# A minibinder for an Hpt domain-containing protein of Pseudomonas viridiflava

Target sequence: MPVIHLDQSVLATLQEVMEDEYSTLLEVFLQDSEARIVRIRHLMAQLPVDLLEVSMTAHSFKGSCSNMGALRLVELCRELEDRTREQQVQDLAQLLTCV

Starting binder, 89 residues: QEEEAEEDGDDDDVEEAIEEIEEALKLLRRQFSSIIRPARKAGPPGNPSAKQKAKNDALVQAIIDTLTGFARNNPSARRLVEKALKRLQ

A model of the two together, with the target as the first chain:
Amino acid sequence: MPVIHLDQSVLATLQEVMEDEYSTLLEVFLQDSEARIVRIRHLMAQLPVDLLEVSMTAHSFKGSCSNMGALRLVELCRELEDRTREQQVQDLAQLLTCV
Amino acid sequence: QEEEAEEDGDDDDVEEAIEEIEEALKLLRRQFSSIIRPARKAGPPGNPSAKQKAKNDALVQAIIDTLTGFARNNPSARRLVEKALKRLQ
Repeated sequence: MPVIHLDQSVLATLQEVMEDEYSTLLEVFLQDSEARIVRIRHLMAQLPVDLLEVSMTAHSFKGSCSNMGALRLVELCRELEDRTREQQVQDLAQLLTCV
Repeated sequence: QEEEAEEDGDDDDVEEAIEEIEEALKLLRRQFSSIIRPARKAGPPGNPSAKQKAKNDALVQAIIDTLTGFARNNPSARRLVEKALKRLQ
């Protein structure tokens, strides 16, 4: 049951800069993140699955998480991006070996 | 090698990664109130070192880039983003 930890240096700076709007910024981040995972689920439900778009979405999501200091999410998004790219390469390799 | 013909779906690896992100977001949402507890006792800004100032400027730029993306992807968040960007001036 891991606790999601935000970088304390990032949090302190965000609180100083945003003041009363800090909670709103975090809410927007959470809403954006939740929308991205819903989009990824939608892409995964397509026939055929658009692995390129999943990978691109994970890449963008990773950047957002990095900027907000959500370090665990950065790691998880990197894993998703890597695994979708590996699947793409395997699919392409199979296509090229088919005669 | 050939006797154990099980379905080997690479989709399982991708699906697992998606599930981990979903769990992490649920945890983050659950912890939201403790994360956002404001530090009310912010005194006047100190005199930051040049190194600390450079880190703060880089963080501010990263936040601007992220907020710009939020507004592009979420029209309902645009007013909120604009308000936050005014803060960063």

The site is mostly helical. Binder helix 1 lies along hydrophobic target residues including I37, F61, L73 and L80, flanked by the target's R41 and R83. Binder helices 2 and 3 meet a second surface that includes target L14, M18, E21 and L25. All structures and binding outcomes here are computed, not measured.

Each design is made from, and compared with, the best one so far, called the working design. Substitutions are always in the binder.

## Helix 3 and the central contacts

Swap in E20->L, L59->W, K83->M and R87->K, and the binder is predicted to bind much like the starting design. L20 stays against target L76 without the nearby like charge of target E79, and W59 keeps the contact with target T13. M83 gives up a salt bridge to target E21, but K87 forms one, replacing the arginine's bonds to target M18 and E19. These trades may cancel, and none is kept.

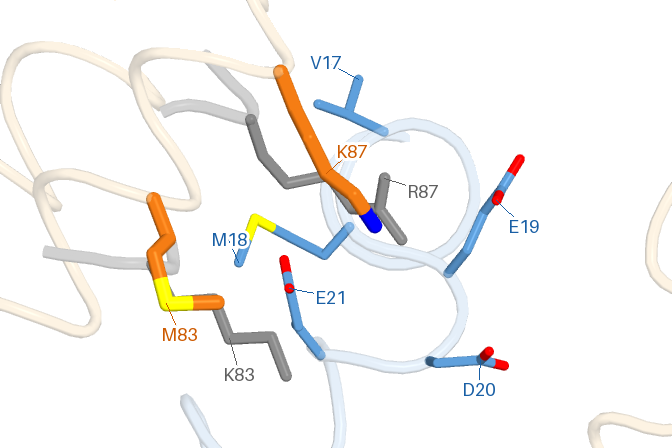
R87->K and K83->M beside target residues V17 to E21, with old side chains gray, new ones orange and target residues blue. Only one of the repeated predictions is pictured each time, with dashes for its possible hydrogen bonds; only those that persist from model to model count as bonds in the text.

The I18->L change is neutral for predicted binding and is set aside. In helix 1, isoleucine reaches target I37, I40, R41, M44 and L80. Leucine, equally large but differently branched, loses M44 and L80, so the remaining hydrophobic contact appears sufficient.

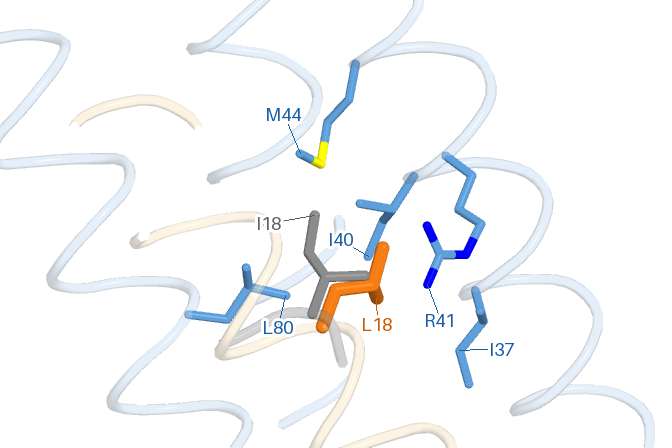
I18->L among target I37, I40, R41, M44 and L80.

The design with A39->N, G46->P, A62->G and E82->R looks like an improvement in predicted binding. Only G62, in helix 2, engages the target consistently, through a new backbone hydrogen bond to target N67. Elsewhere, binder T66 meets target S64, binder N74 meets target V28 and binder R79 pairs with target E21, while binder A84 and L88 lose their contacts. Helices 2 and 3 may have settled differently, but no single substitution can be credited. This becomes the working design.

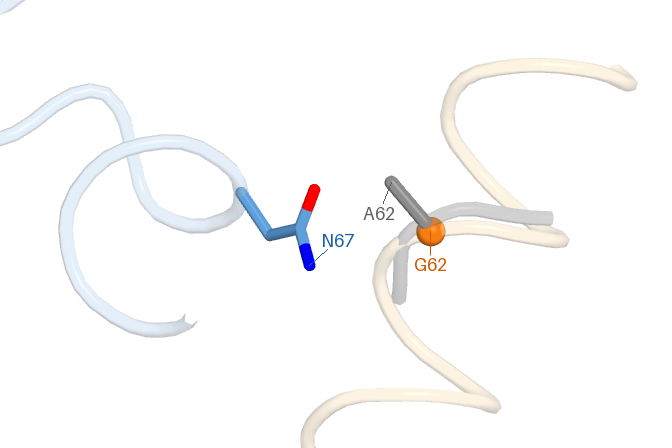
A62->G next to target N67.

## The rim of the interface

Carrying S76->R, the binder matches the working design in predicted binding. This helix 3 serine only grazes target T24 and V28, and arginine likewise just brushes target E27, V28 and Q31. No salt bridge to E27 forms, and serine stays.

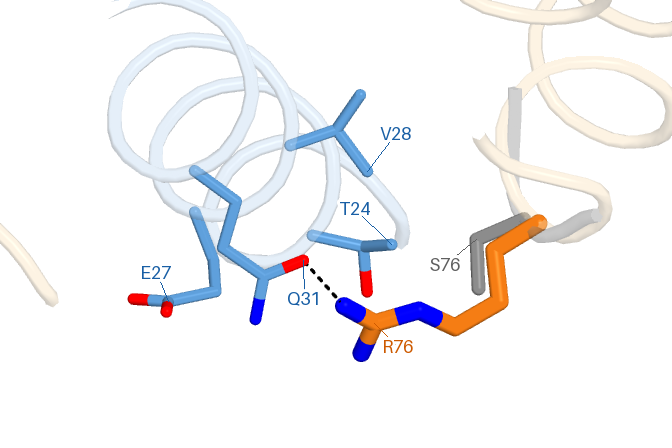
S76->R near target T24, E27, V28 and Q31.

Introduce L27->R and modelled binding stays level. Either helix 1 side chain rests against target I4, plausibly because the aliphatic stem of arginine can stand in for leucine. Binder F32 loses touch with target L6, and the substitution is not adopted.

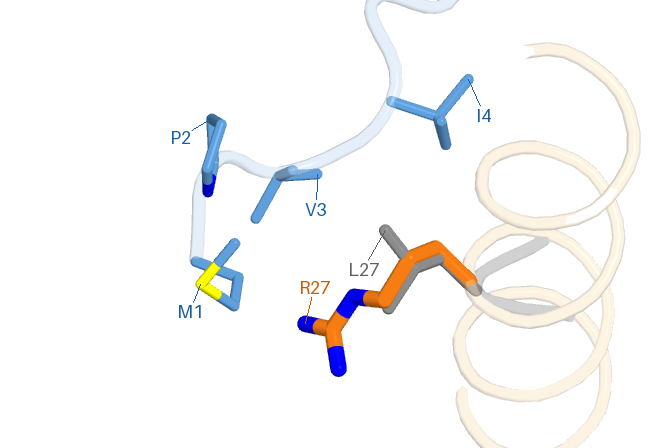
L27->R alongside target M1, P2, V3 and I4.

The V14->F and R40->A changes are together neutral for computed binding. F14 keeps target M44, R83 and T84 and extends to L51 and Q87, while loop residue A40 gives up a glancing contact with target Q15. Binder D13 gains a salt bridge to target R83, but binder A17 leaves target L80 and binder E20 nears the like-charged target E79. The ring fits without net benefit, and neither change is retained.

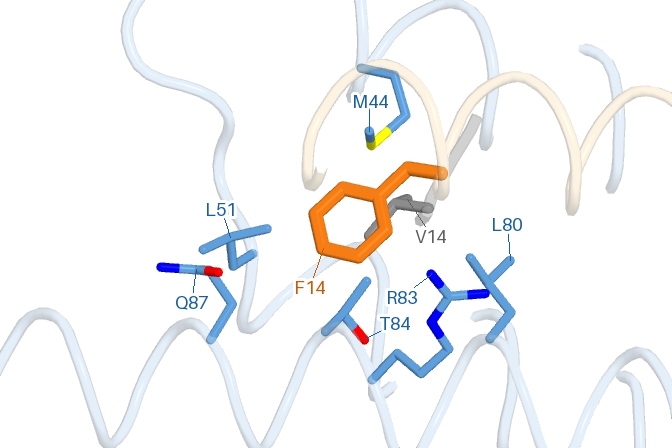
V14->F with target M44, L51, L80, R83, T84 and Q87.

The F70->M, R87->Q design looks like a step forward in predicted binding. In helix 2, M70 keeps target V28 and D32 but loses F29. In helix 3, Q87 still lies against target V17, without the arginine's salt bridge to target E19 or its hydrogen bonds to the backbone of target E16 and V17. Flexible methionine may fit more easily than a ring, but the contacts are mostly losses and do not explain the gain. Both substitutions enter the working design.

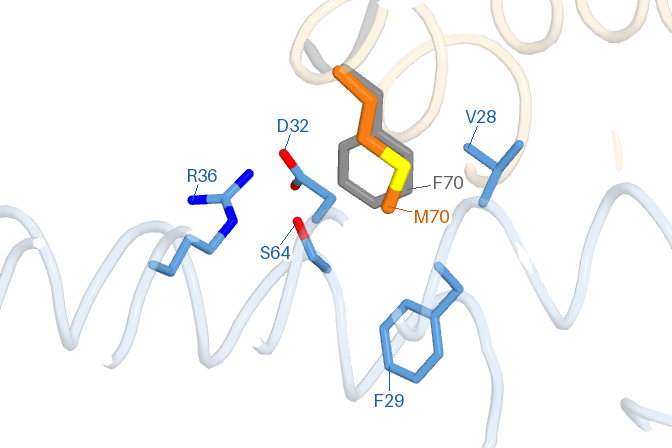
F70->M with target V28, F29, D32, R36 and S64.

## The faces of helices 1 and 2

With I21->Y, R29->H, Q31->F and N74->Y, the binder falls far short of the working design in predicted binding. Y21 puts a large ring and a hydroxyl into the hydrophobic patch around target I37 and F61, reaching L73 but losing L76 and L80. H29 forfeits salt bridges to target E27 and E34, and F31 loses a hydrogen bond to the backbone of target I4. Loop residue Y74 gains one to the backbone of target Q31, apparently too little compensation. Any of the losses could matter, and the set is dropped.

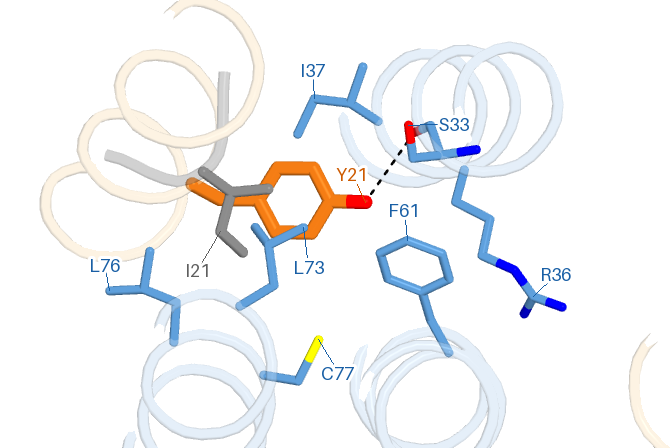
I21->Y among target I37, F61, L73, L76 and C77.

Swap in A24->S, L28->R, R30->M and P46->N, and the binder ends up weaker in the prediction. S24 still touches target L73, and positions 30 and 46 make no lasting contact before or after. R28 keeps target L30 but trades I4 and L6 for A70, and binder Q31 loses its hydrogen bond to target I4. A charge in leucine's hydrophobic seat is a plausible cause, though it is not isolated. The working design stands.

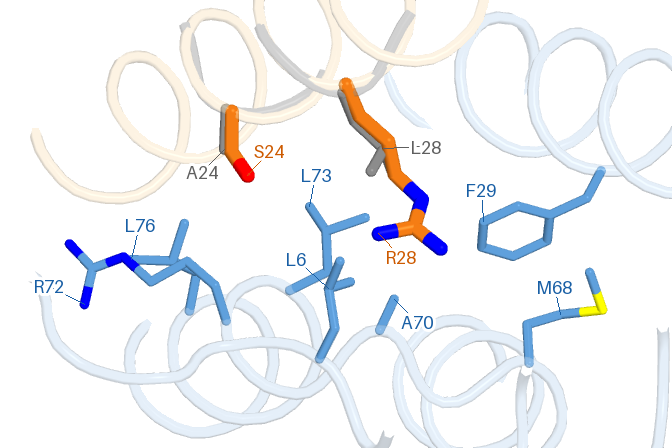
L28->R and A24->S near target L6, F29, A70, R72 and L73.

The L59->V change helps predicted binding. Both helix 2 side chains contact target V10, T13 and L14. Elsewhere, binder K83 regains target E21, while binder I35 and I63 lose target Y22 and N67, respectively. Valine may let the helix sit more comfortably, but the contacts give no clear reason, and the earlier design containing W59 shows that bulk can be tolerated. V59 joins the working design.

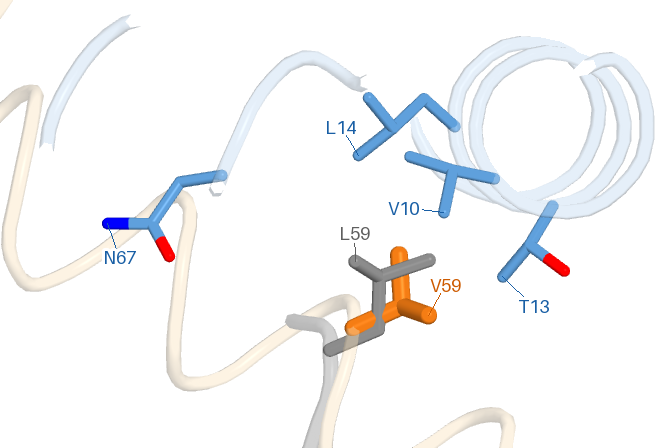
L59->V beside target V10, T13, L14 and N67.

The design combining I18->L, E20->Q, F32->Y and T66->P looks like a step backward in predicted binding. L18 now reaches only target I40 and R41, while Q20 keeps target L76. Y32 hydrogen-bonds to the backbone of target S23 but leaves target L6 and F29. P66 loses target S64 and the hydrogen bond to target N67, and proline, lacking an amide hydrogen, may disturb helix 2. Since I18->L was neutral alone, suspicion falls more on positions 32 and 66. Nothing is carried forward.

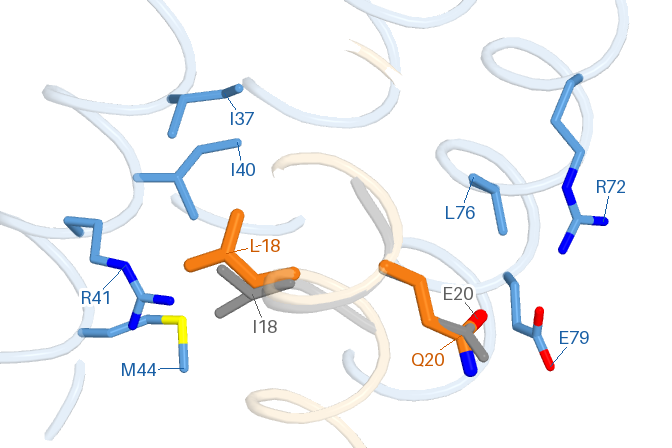
I18->L and E20->Q with target I37, I40, R41, M44, L76 and E79.

## The ends of helix 1

Bearing V14->I and K51->L, the binder equals the working design in modelled binding. The slightly longer I14 adds target Q87 to valine's partners, M44, R83 and T84. Position 51 in helix 2 stays clear of the target either way, and binder F32 loses target L6. The pair is not kept.

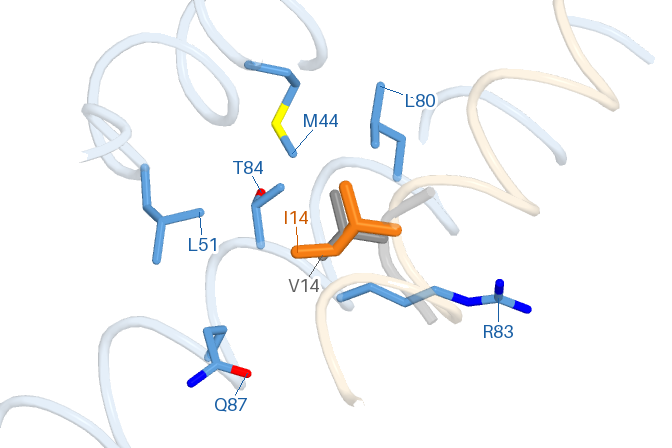
V14->I with target M44, L51, R83, T84 and Q87.

Put in Q31->L and G62->A, and predicted binding is essentially unchanged. L31 exchanges target V3 and I4, including the hydrogen bond, for a hydrophobic contact with target L6. The restored A62 keeps the backbone hydrogen bond to target N67, so that bond does not require glycine. The working design retains Q31 and G62.

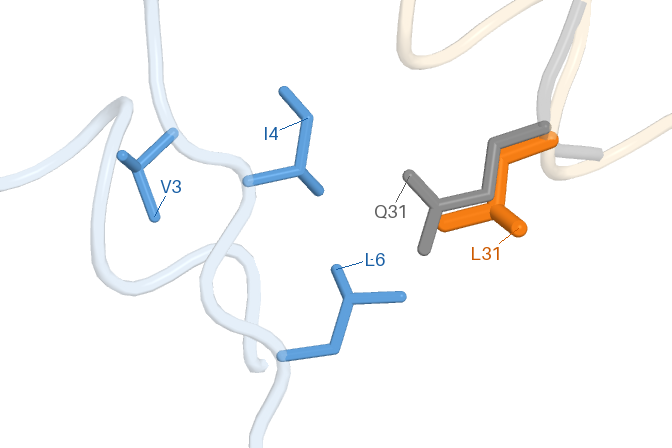
Q31->L next to target V3, I4 and L6.

The V14->I change alone is also neutral for predicted binding. Isoleucine again reaches target Q87, which suggests that the extra methyl group finds room but contributes little. Valine remains.

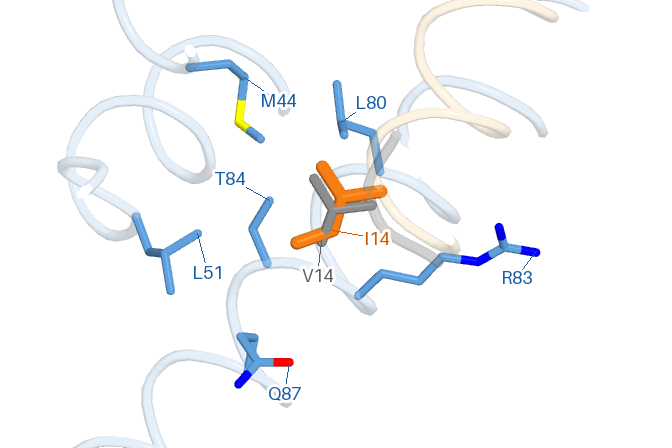
V14->I near target M44, L80, R83, T84 and Q87.

The A17->K, L28->Y, I36->A and V60->D design looks like a large step backward in computed binding. K17 forms a salt bridge with target E79 but approaches the positive target R83. Y28 leaves target L30 and hydrogen-bonds to the backbone of target H5, L71 and R72. Loop residue A36 loses target L26, and D60 in helix 2 loses target V17. Binder I18 and L25 also slip from target I37 and L73, respectively. The new polar bonds seem a poor exchange for hydrophobic fit, and all four substitutions are discarded.

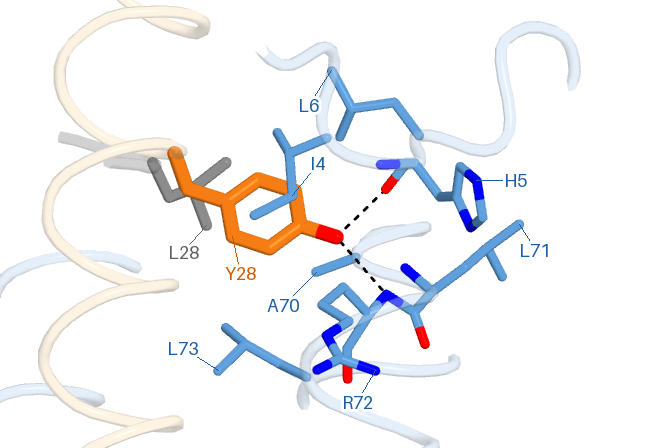
L28->Y among target I4, H5, L6, A70, L71, R72 and L73.

Carrying D13->P, the binder is expected to bind about as well as the working design. Both residues lie against target R83 and hydrogen-bond to it through the binder's backbone. Proline is often tolerated near the start of a helix, as this position is, but it brings no gain and is left out.

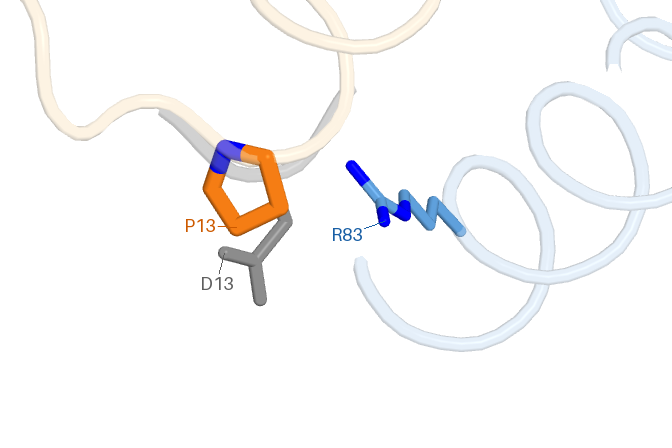
D13->P beside target R83.

## Helix 2 and the loops

Swap in I63->Y and D65->N, and the binder is predicted to be far weaker. Y63 keeps target L14, L25 and M68 and adds a hydrogen bond to the backbone of target L25, but binder L67 loses its contact with that same residue. N65 gives up only a faint contact with target N67. Crowding by the tyrosine is the likelier explanation, although the substitutions are not separated. Neither is kept.

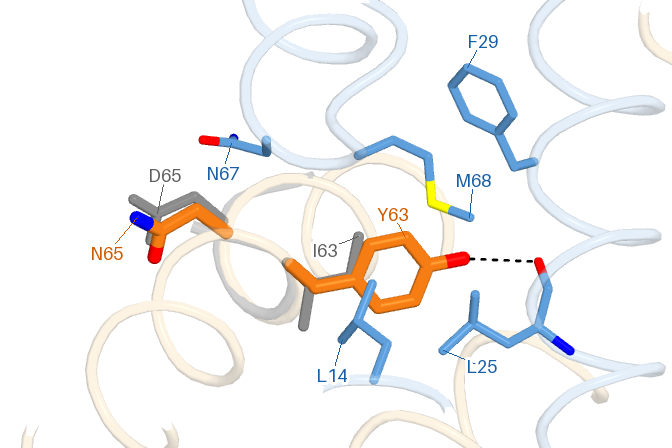
I63->Y and D65->N with target L14, L25, F29, N67 and M68.

The combined D13->P, L27->R, Q31->V and I63->A changes are neutral for predicted binding. P13 and R27 keep their partners, as they did singly, and V31 touches target I4 without the hydrogen bond. A63 loses target L25 and M68 and only skims L14 and N67. Position 63 therefore seems to tolerate lost bulk better than added bulk. The working design is unchanged.

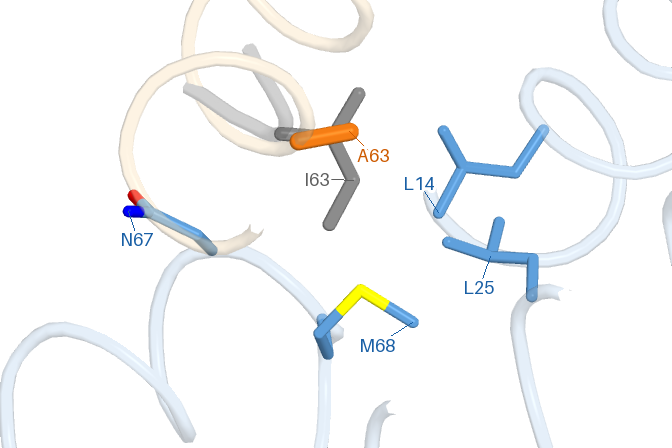
I63->A near target L14, L25, N67 and M68.

The Q1->L, P45->R design looks like a wash in predicted binding. Both positions are in loops and begin without a lasting target contact. L1 gains none and R45 merely brushes target E16, so neither is adopted.

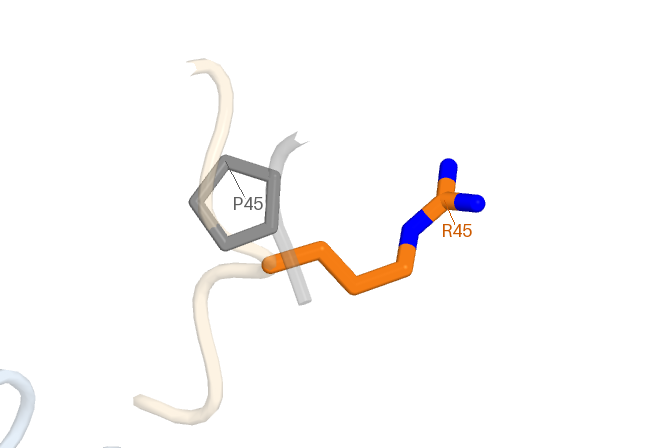
P45->R, with the old binder laid onto the new pose and no target residue close enough to draw.

## The complete interface

The best design overall carries A39->N, G46->P, L59->V, A62->G, F70->M, E82->R and R87->Q. It is predicted to bind far better than the starting binder, with a confidently modelled interface.

Final sequence: QEEEAEEDGDDDDVEEAIEEIEEALKLLRRQFSSIIRPNRKAGPPPNPSAKQKAKNDAVVQGIIDTLTGMARNNPSARRLVRKALKQLQ

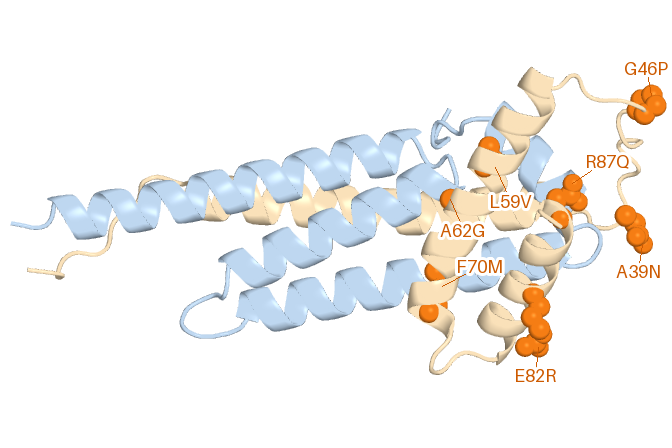
The whole final complex, with the target pale blue, the binder pale orange and side chains that differ from the start as orange spheres.

The predictions favor an aliphatic stripe on binder helix 1. Binder I18, I21 and L25 cover the target surface around I37, F61, L73 and L80, while binder L28 and F32 cover target L6 and L30. Charges belong along its borders, where binder E15 and E22 pair with target R41, binder E16 with target R83, and binder R29 with target E27 and E34.

On helix 2, the models favor valine at 59, the only substitution to improve predicted binding alone. It accompanies hydrophobic V60, I63 and L67, with binder G62 and T66 hydrogen-bonding to target N67. Binder M70 and Q87 are favored as a pair, and basic R79 and K83 on helix 3 face the target's acidic E19, D20 and E21. Binder positions 13, 14, 27 and 76 accept the replacements tried without benefit.

The predictions argue against tyrosine at binder positions 21, 28, 32 and 63, added charge at 17, 28 and 60, proline at 66 and loss of R29, though each appears only alongside other substitutions. Overall, they favor preserving hydrophobic fit over adding hydrogen bonds with bulky side chains.